# Minibinder variants against a DUF1643 domain-containing protein

The target is a DUF1643 domain-containing protein, possibly a single domain of it. Its site, approached here by an 81-residue minibinder, consists mostly of loops.

Target sequence: MVQEAIVSGTAAFSPCGQYRWWLERLWQPAAPRLLFIGLNPSRAAGQRDDPTLRRLVGFAQRWGYGSLEVLNLFARISPSPAVLRRVADPLGAEADSWIQRRLAAQPEATLWLGWGNQGAWRGRDQGGLALLQGRGLWALGLTAAGQPRHPLYVASDVALQPLTWHNQQTLGHPVGTSVSLPGAPPCPVSLAATPCICI

Starting binder: MEEDADYIARIERDSKGELIVTLFDADGKILKRYPVDPNKDLMEVVKELKKILGISPAYDIYPYFENGKVKILIPIKSLDN

Here is the predicted structure of the unmutated complex.
């Protein structure tokens, strides 16, 4: 009901302006932090009227987070995946390093994935997942192709769910465990989700 | 561990790029193979498999990844109705 006013907002771009590496919005510094990884930035970002960003912030505030950071599998600013596929360098030179930098800076943040089926293009989802090793992963569910669902295509009341990937090969440790949110907001994930398969 | 499953379902793309669900019995024989909309919610596929096998809708079955592909293990104890 009550929307918290944004206290600060920052974004990082390439010198040419064609890539957005990272974007941040902060409204409650004492509350937990949320990192979102999408497919690609659709707009230059940092603009107040970006409807996609506003939707993500709305989710984050509803779930009890105090900030949102946005990163992408492909850093090239593009209005659609179809346009993205036609550019010479959709990934961008600093996409991986920005993801790694922000993960290291925010070890306690909840990591929210939402890149959809297009994330598999050029195997980028595998490259992105490799950067996320050791972190608990969250999403609004998976597609039948096994990709984290994009927030645009789910109902506003769908809960954030922990993701568990198992490898049946004999390895030392399975995929990352779910990360409990400190100060436990009333996130409906725990009510709507059954614990992931334990093996 | 995988040897404790009575049925295995795999979701993979075929040579034409179409996403296919393949249901195997414990011996590795194909029981069913059908295309699925790649944008469908994965848990809806799980519900469909329960119907095919006569498993209670209330029985919890969770998919996982193996080598970048979705895999679903269905143990025989889920059928003790």
């Amino acid at each position: 009901m009550v929307q918290e006013a944004i206290v600060s907002g920052t974004a990082a771009f390439s010198p040419c302006g064609q890539y957005r590496w990272w974007l941040e919005r902060l409204w409650q510094p004492a509350a937990p932090r949320l990192l979102f990884i999408g497919l690609n930035p659709s707009r230059a970002a940092g603009q107040r009227d970006d409807p996609t960003l506003r939707r993500l912030v709305g989710f984050a505030q509803r779930w009890g987070y105090g900030s949102l950071e946005v990163l992408n599998l492909f850093a090239r600013i593009s209005p659609s995946p179809a346009v993205l596929r036609r550019v010479a360098d959709p990934l961008g030179a600093e996409a991986d390093s920005w993801i790694q930098r922000r993960l290291a800076a925010q070890p306690e943040a909840t990591l929210w994935l939402g890149w959809g089926n297009q994330g598999a293009w050029r195997g980028r989802d595998q490259g992105g997942l490799a950067l996320l090793q050791g972190r608990g992963l969250w999403a609004l569910g998976l597609t039948a192709a096994g990709q984290p669902r994009h927030p645009l295509y789910v109902a506003s009341d769908v809960a954030l769910q922990p993701l568990t990937w198992h490898n049946q090969q004999t390895l030392g440790h399975p995929v990352g465990t779910s990360v409990s949110l400190p100060g436990a907001p009333p996130c409906p994930v725990s009510l709507a989700a059954t614990p992931c398969i334990c093996i | 561990m995988e040897e404790d499953a009575d049925y295995i379902a795999r979701i993979e793309r075929d040579s034409k790029g179409e996403l296919i669900v393949t249901l195997f019995d414990a011996d590795g024989k194909i029981l069913k193979r059908y295309p699925v909309d790649p944008n469908k919610d994965l848990m809806e596929v799980v519900k469909e498999l329960k119907k095919i096998l006569g498993i209670s809708p209330a029985y919890d079955i969770y998919p996982y990844f193996e080598n970048g592909k979705v895999k679903i293990l269905i143990p025989i104890k889920s059928l003790d109705n």

Binder residues P38 to L42 initially lie against target L142 to A145, also reaching target N117 and R149. All structures and binding effects are computational predictions, with no experimental measurements behind them. Each mutant is built from and compared with the template, the best design so far.

## N39D/I61P

Carrying N39D/I61P, the binder is predicted to bind better than the start. Binder loop residue 39 hydrogen-bonds to target N117 as either asparagine or aspartate, while loop residue 61 has no stable target contact in either form. The pose shifts. A carboxylate may accept the hydrogen bond more strongly, or proline may stiffen its loop, but the two effects cannot be separated. Both edits enter the template.

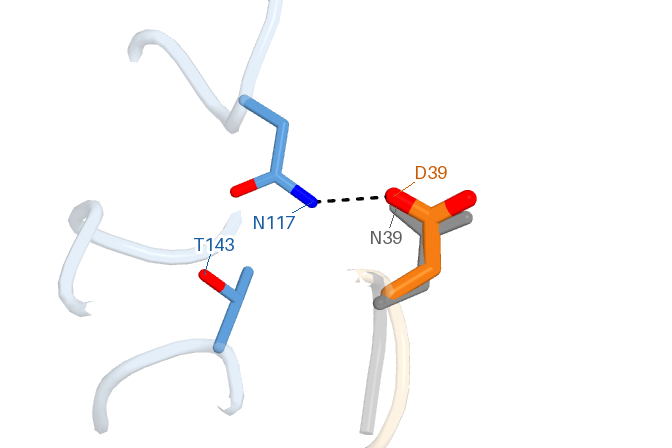
Binder edit N39D near target N117 and T143, with the old side chain gray, the new one orange and target residues blue. In every panel, a dashed line is a polar contact in that particular model; the discussion ignores those that don't recur across predictions.

## R13Y/P63I

R13Y/P63I seems to enhance predicted affinity. On the binder's first strand, R13 only grazes target A145, whereas Y13 packs against it, plausibly because a flat ring covers the alanine methyl well. Binder position 63, on the fourth strand, has no lasting contact before or after, though replacing proline restores a backbone NH and may regularize the strand. The pose moves, and both edits are kept.

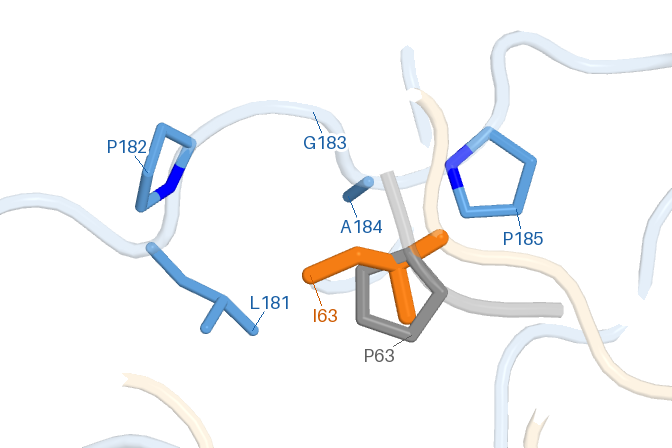
P63I near target L181 to P185, with the old binder laid onto the new pose.

## K40D/I63E

K40D/I63E likely makes a far looser binder than the template, by prediction. In the template, binder loop residue K40 shares a backbone hydrogen bond with target A144, and I63 has no consistent contact. The mutant cannot be placed reliably, so its contacts offer no explanation. Crowding another acid between binder D39 and D41 could be costly, as could charging a hydrophobic strand position.

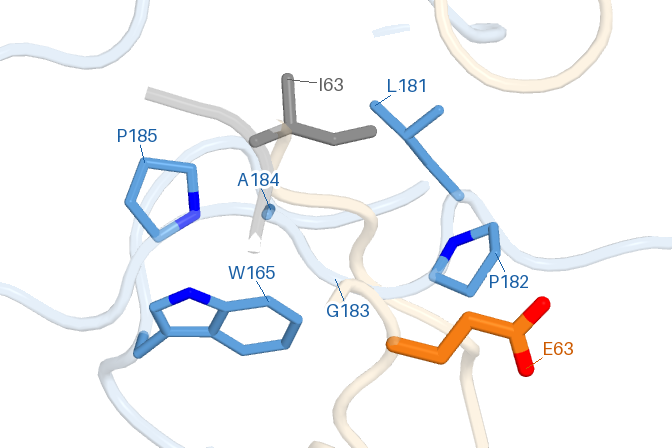
I63E, overlaid on the template's pose, near target W165 and L181 to P185.

## D41Q/I63Q

In the models, D41Q/I63Q appears to compromise binding severely. Binder loop residue D41 rests against target R149 and forms a salt bridge that neutral glutamine cannot reproduce. No dependable pose emerges. Binder position 63 also turns polar again, so the lost charge cannot take sole blame, and the template stands.

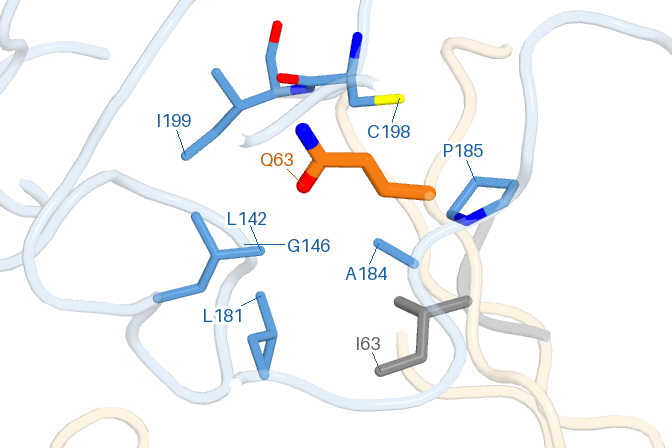
I63Q, overlaid on the template's pose, with target residues including L142, G146, C198 and I199.

## L42F

The computed binding call for L42F is a loss. On the binder's first helix, both residues make a backbone hydrogen bond with target L142 and pack against target L142 and A144. The unchanged partners do not explain the result, although a shift in pose suggests that the larger ring fits less comfortably. Leucine stays.

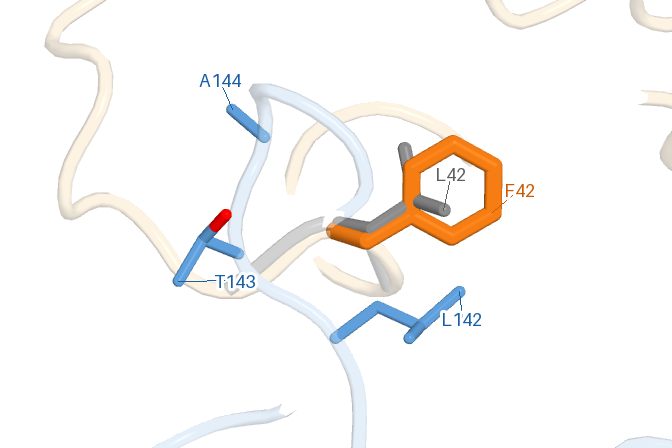
L42F beside target L142, T143 and A144, with the old binder laid onto the new pose.

## F65V

With F65V, the binder improves on the template in predicted binding. On the binder's fourth strand, F65 touches target L142, G146, C198 and I199, while V65 keeps only G146 and I199. The pose adjusts, however, and binder I63 gains a backbone hydrogen bond with target C198. The smaller, strand-favoring valine may let the two backbones approach, repaying the lost packing. F65V is carried forward.

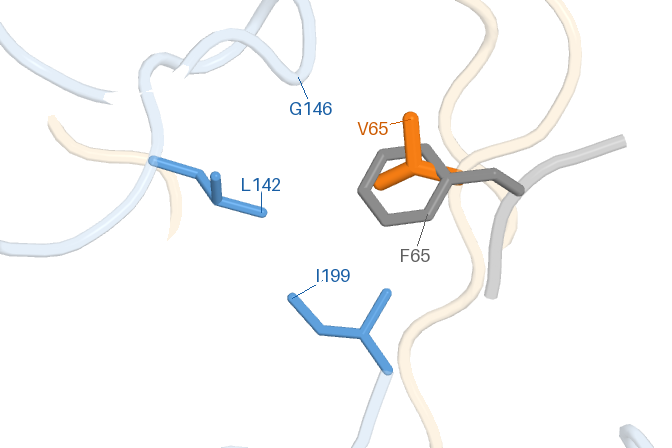
F65V beside target L142, G146 and I199, with the old binder superposed on the new pose.

## L42H

L42H seems to diminish modelled affinity sharply. Binder L42 supplies both a backbone bond to target L142 and packing against target L142 and A144, whereas the histidine mutant has no trustworthy pose. A polar ring probably suits these nonpolar side chains poorly. Together with L42F, this suggests a preference for leucine's shape as well as its hydrophobicity, and the edit is dropped.

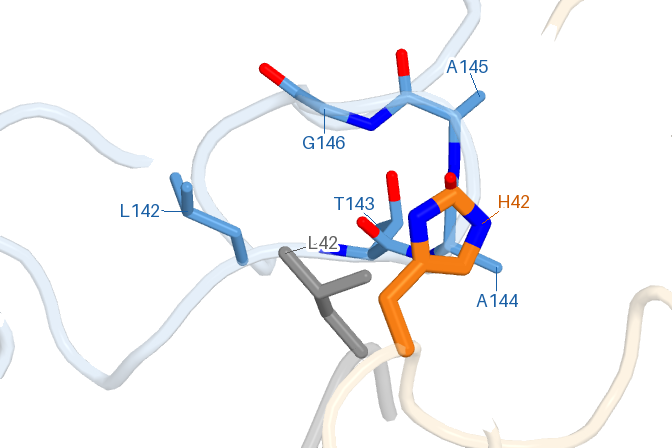
L42H, overlaid on the template's pose, beside target L142 to G146.

## D4Y/L19K

D4Y/L19K is expected to make the binder much looser than the template. Binder loop residue D4 has no regular target partner, but L19, on the second strand, covers target A144 and A145. The mutant's placement is uncertain. A lysine charge against two alanines is a plausible cause, although neither edit is tested alone. Neither is kept.

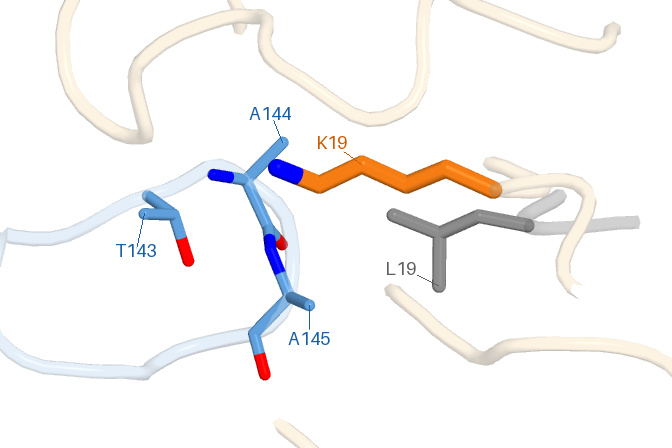
L19K, overlaid on the template's pose, beside target T143, A144 and A145.

## I63K/Y64R

By computation, I63K/Y64R appears to weaken binding greatly. The binder's fourth strand loses both the backbone bond from I63 to target C198 and the packing of Y64 against target H166. The binder adopts a different pose, in which neither new residue holds a contact. Adjacent positive charges may disturb the strand or its seating on the target. The template is unchanged.

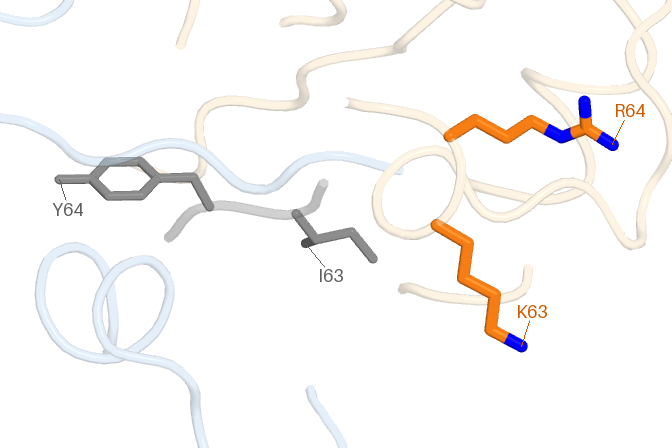
I63K/Y64R, with the old binder laid onto the new pose and no target residue close enough to draw.

## D37L/E66A

The predicted binding call for D37L/E66A is essentially no change. Binder loop residue 37 just brushes target A144 as either aspartate or leucine, and fourth-strand residue 66 has no persistent contact in either form. The added hydrophobicity apparently finds little to pack against, and the edits are not adopted.

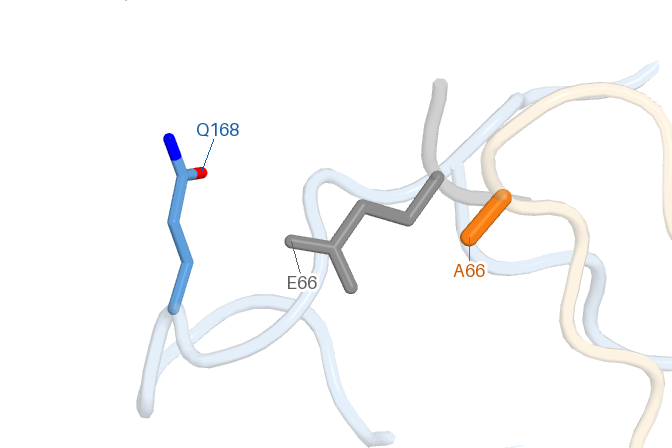
E66A near target Q168.

## M1Y/D41E

Carrying M1Y/D41E, the binder is about level with the template in modelled binding. Its first residue has no stable contact either way. Binder E41 retains the packing and salt bridge that D41 makes with target R149, suggesting that this pairing tolerates an extra methylene when the charge remains. The template keeps M1 and D41.

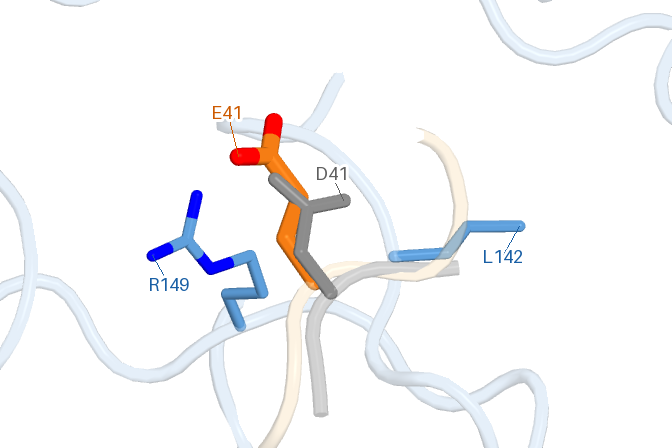
D41E beside target L142 and R149.

## L73E

L73E seems to leave predicted affinity intact. On the binder's fifth strand, neither leucine nor glutamate engages the target consistently, which may be why so large a chemical change matters so little. The edit is not carried forward.

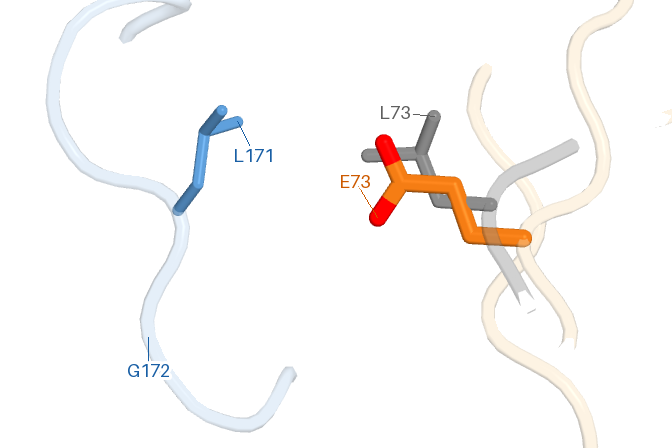
L73E near target L171 and G172.

## M1F/G68L

M1F/G68L likely yields a far looser binder, according to the prediction. Binder F1 picks up a marginal contact with target L171. Binder loop residue G68 lightly touches target Q126 and A145, whereas L68 packs against target A120 instead. Position 1 accepts an aromatic residue in M1Y/D41E, so suspicion falls on losing glycine's small size or backbone freedom, though G68L is not isolated. Both edits are dropped.

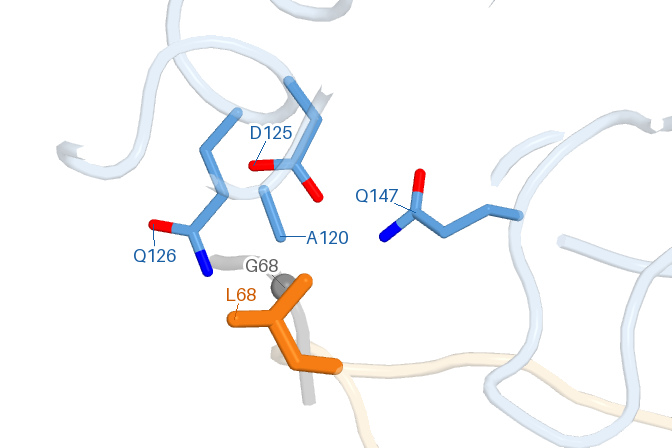
G68L among target A120, D125, Q126 and Q147.

## D4S/V65F

In the models, D4S/V65F appears to compromise binding. Binder position 4 remains without a steady partner. Where binder V65 meets target G146 and I199, the restored phenylalanine meets L142, G146, H166 and T170. The pose shifts, and binder I63 loses its backbone bond to target C198. This mirrors F65V and supports the idea that the ring obstructs backbone pairing. The template stands.

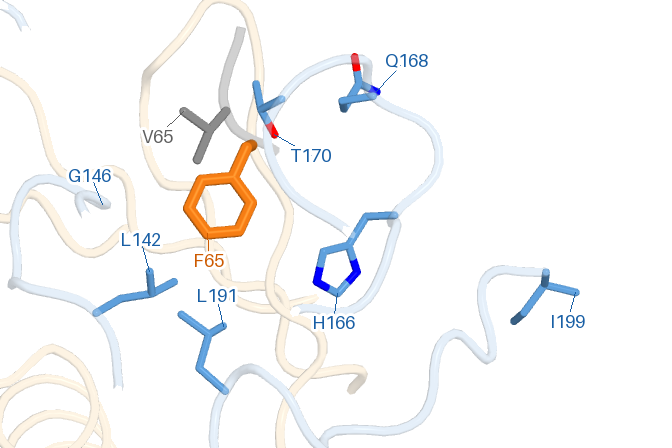
V65F with target residues including L142, G146, H166, T170 and I199.

## Y64F/V65F

The computed binding call for Y64F/V65F is a loss. Binder Y64 packs against target H166, but F64 only skims W165 and H166. Binder F65 now lies against target L129, G146 and W165. In the shifted pose, binder D41 loses its packing against target R149, and the bond from binder I63 to target C198 disappears again. Bulk at position 65 could account for this, leaving the tyrosine hydroxyl's role unresolved. Neither edit is kept.

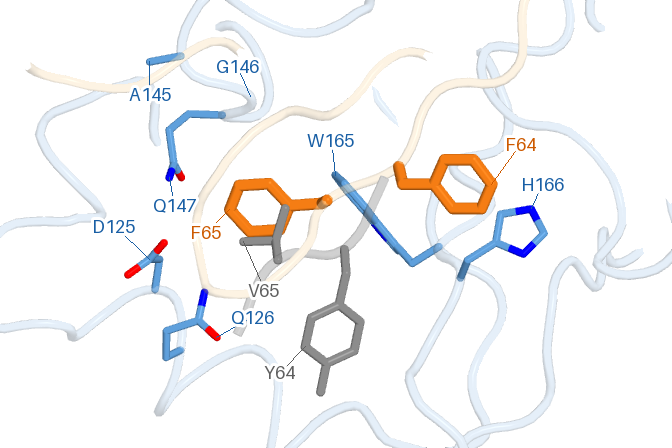
Y64F/V65F with target residues including G146, W165 and H166.

## The resulting design

The best design overall carries R13Y/N39D/I61P/P63I/F65V and is predicted to bind far better than the start.

Final binder: MEEDADYIARIEYDSKGELIVTLFDADGKILKRYPVDPDKDLMEVVKELKKILGISPAYDPYIYVENGKVKILIPIKSLDN

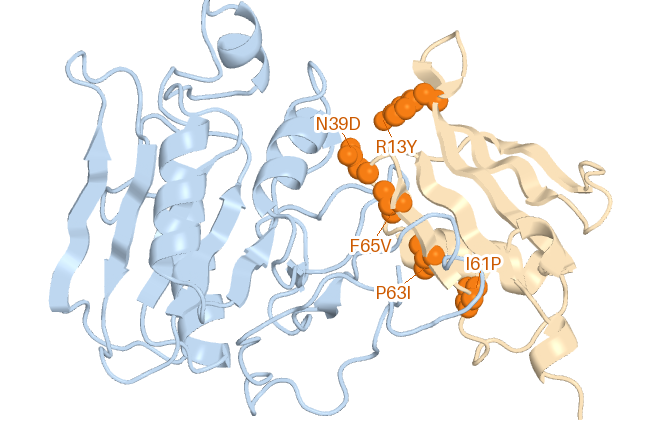
The whole final complex, with the target pale blue, the binder pale orange and side chains that differ from the start as orange spheres.

## What this target wants

The predictions favor backbone hydrogen bonds surrounded by well-fitted nonpolar side chains. Binder P38 and K40 bond to the backbone of target A144, and binder L42 to that of target L142. Binder Y13, L19, V36 and L42 together cover the target's A144 and A145 patch. Alongside, the models favor a hydrogen-bond partner for target N117 at binder position 39, and either acid at position 41 for target R149.

On the binder's fourth strand, the preferred combination is isoleucine at 63, bonding through its backbone to target C198, tyrosine at 64 against target H166, and a compact valine at 65 against target G146 and I199.

The predictions argue against rings at binder position 42 and phenylalanine at 65. On the weaker evidence of paired edits, they also favor keeping P61 and G68 and avoiding charge at 19 or polar residues at 63.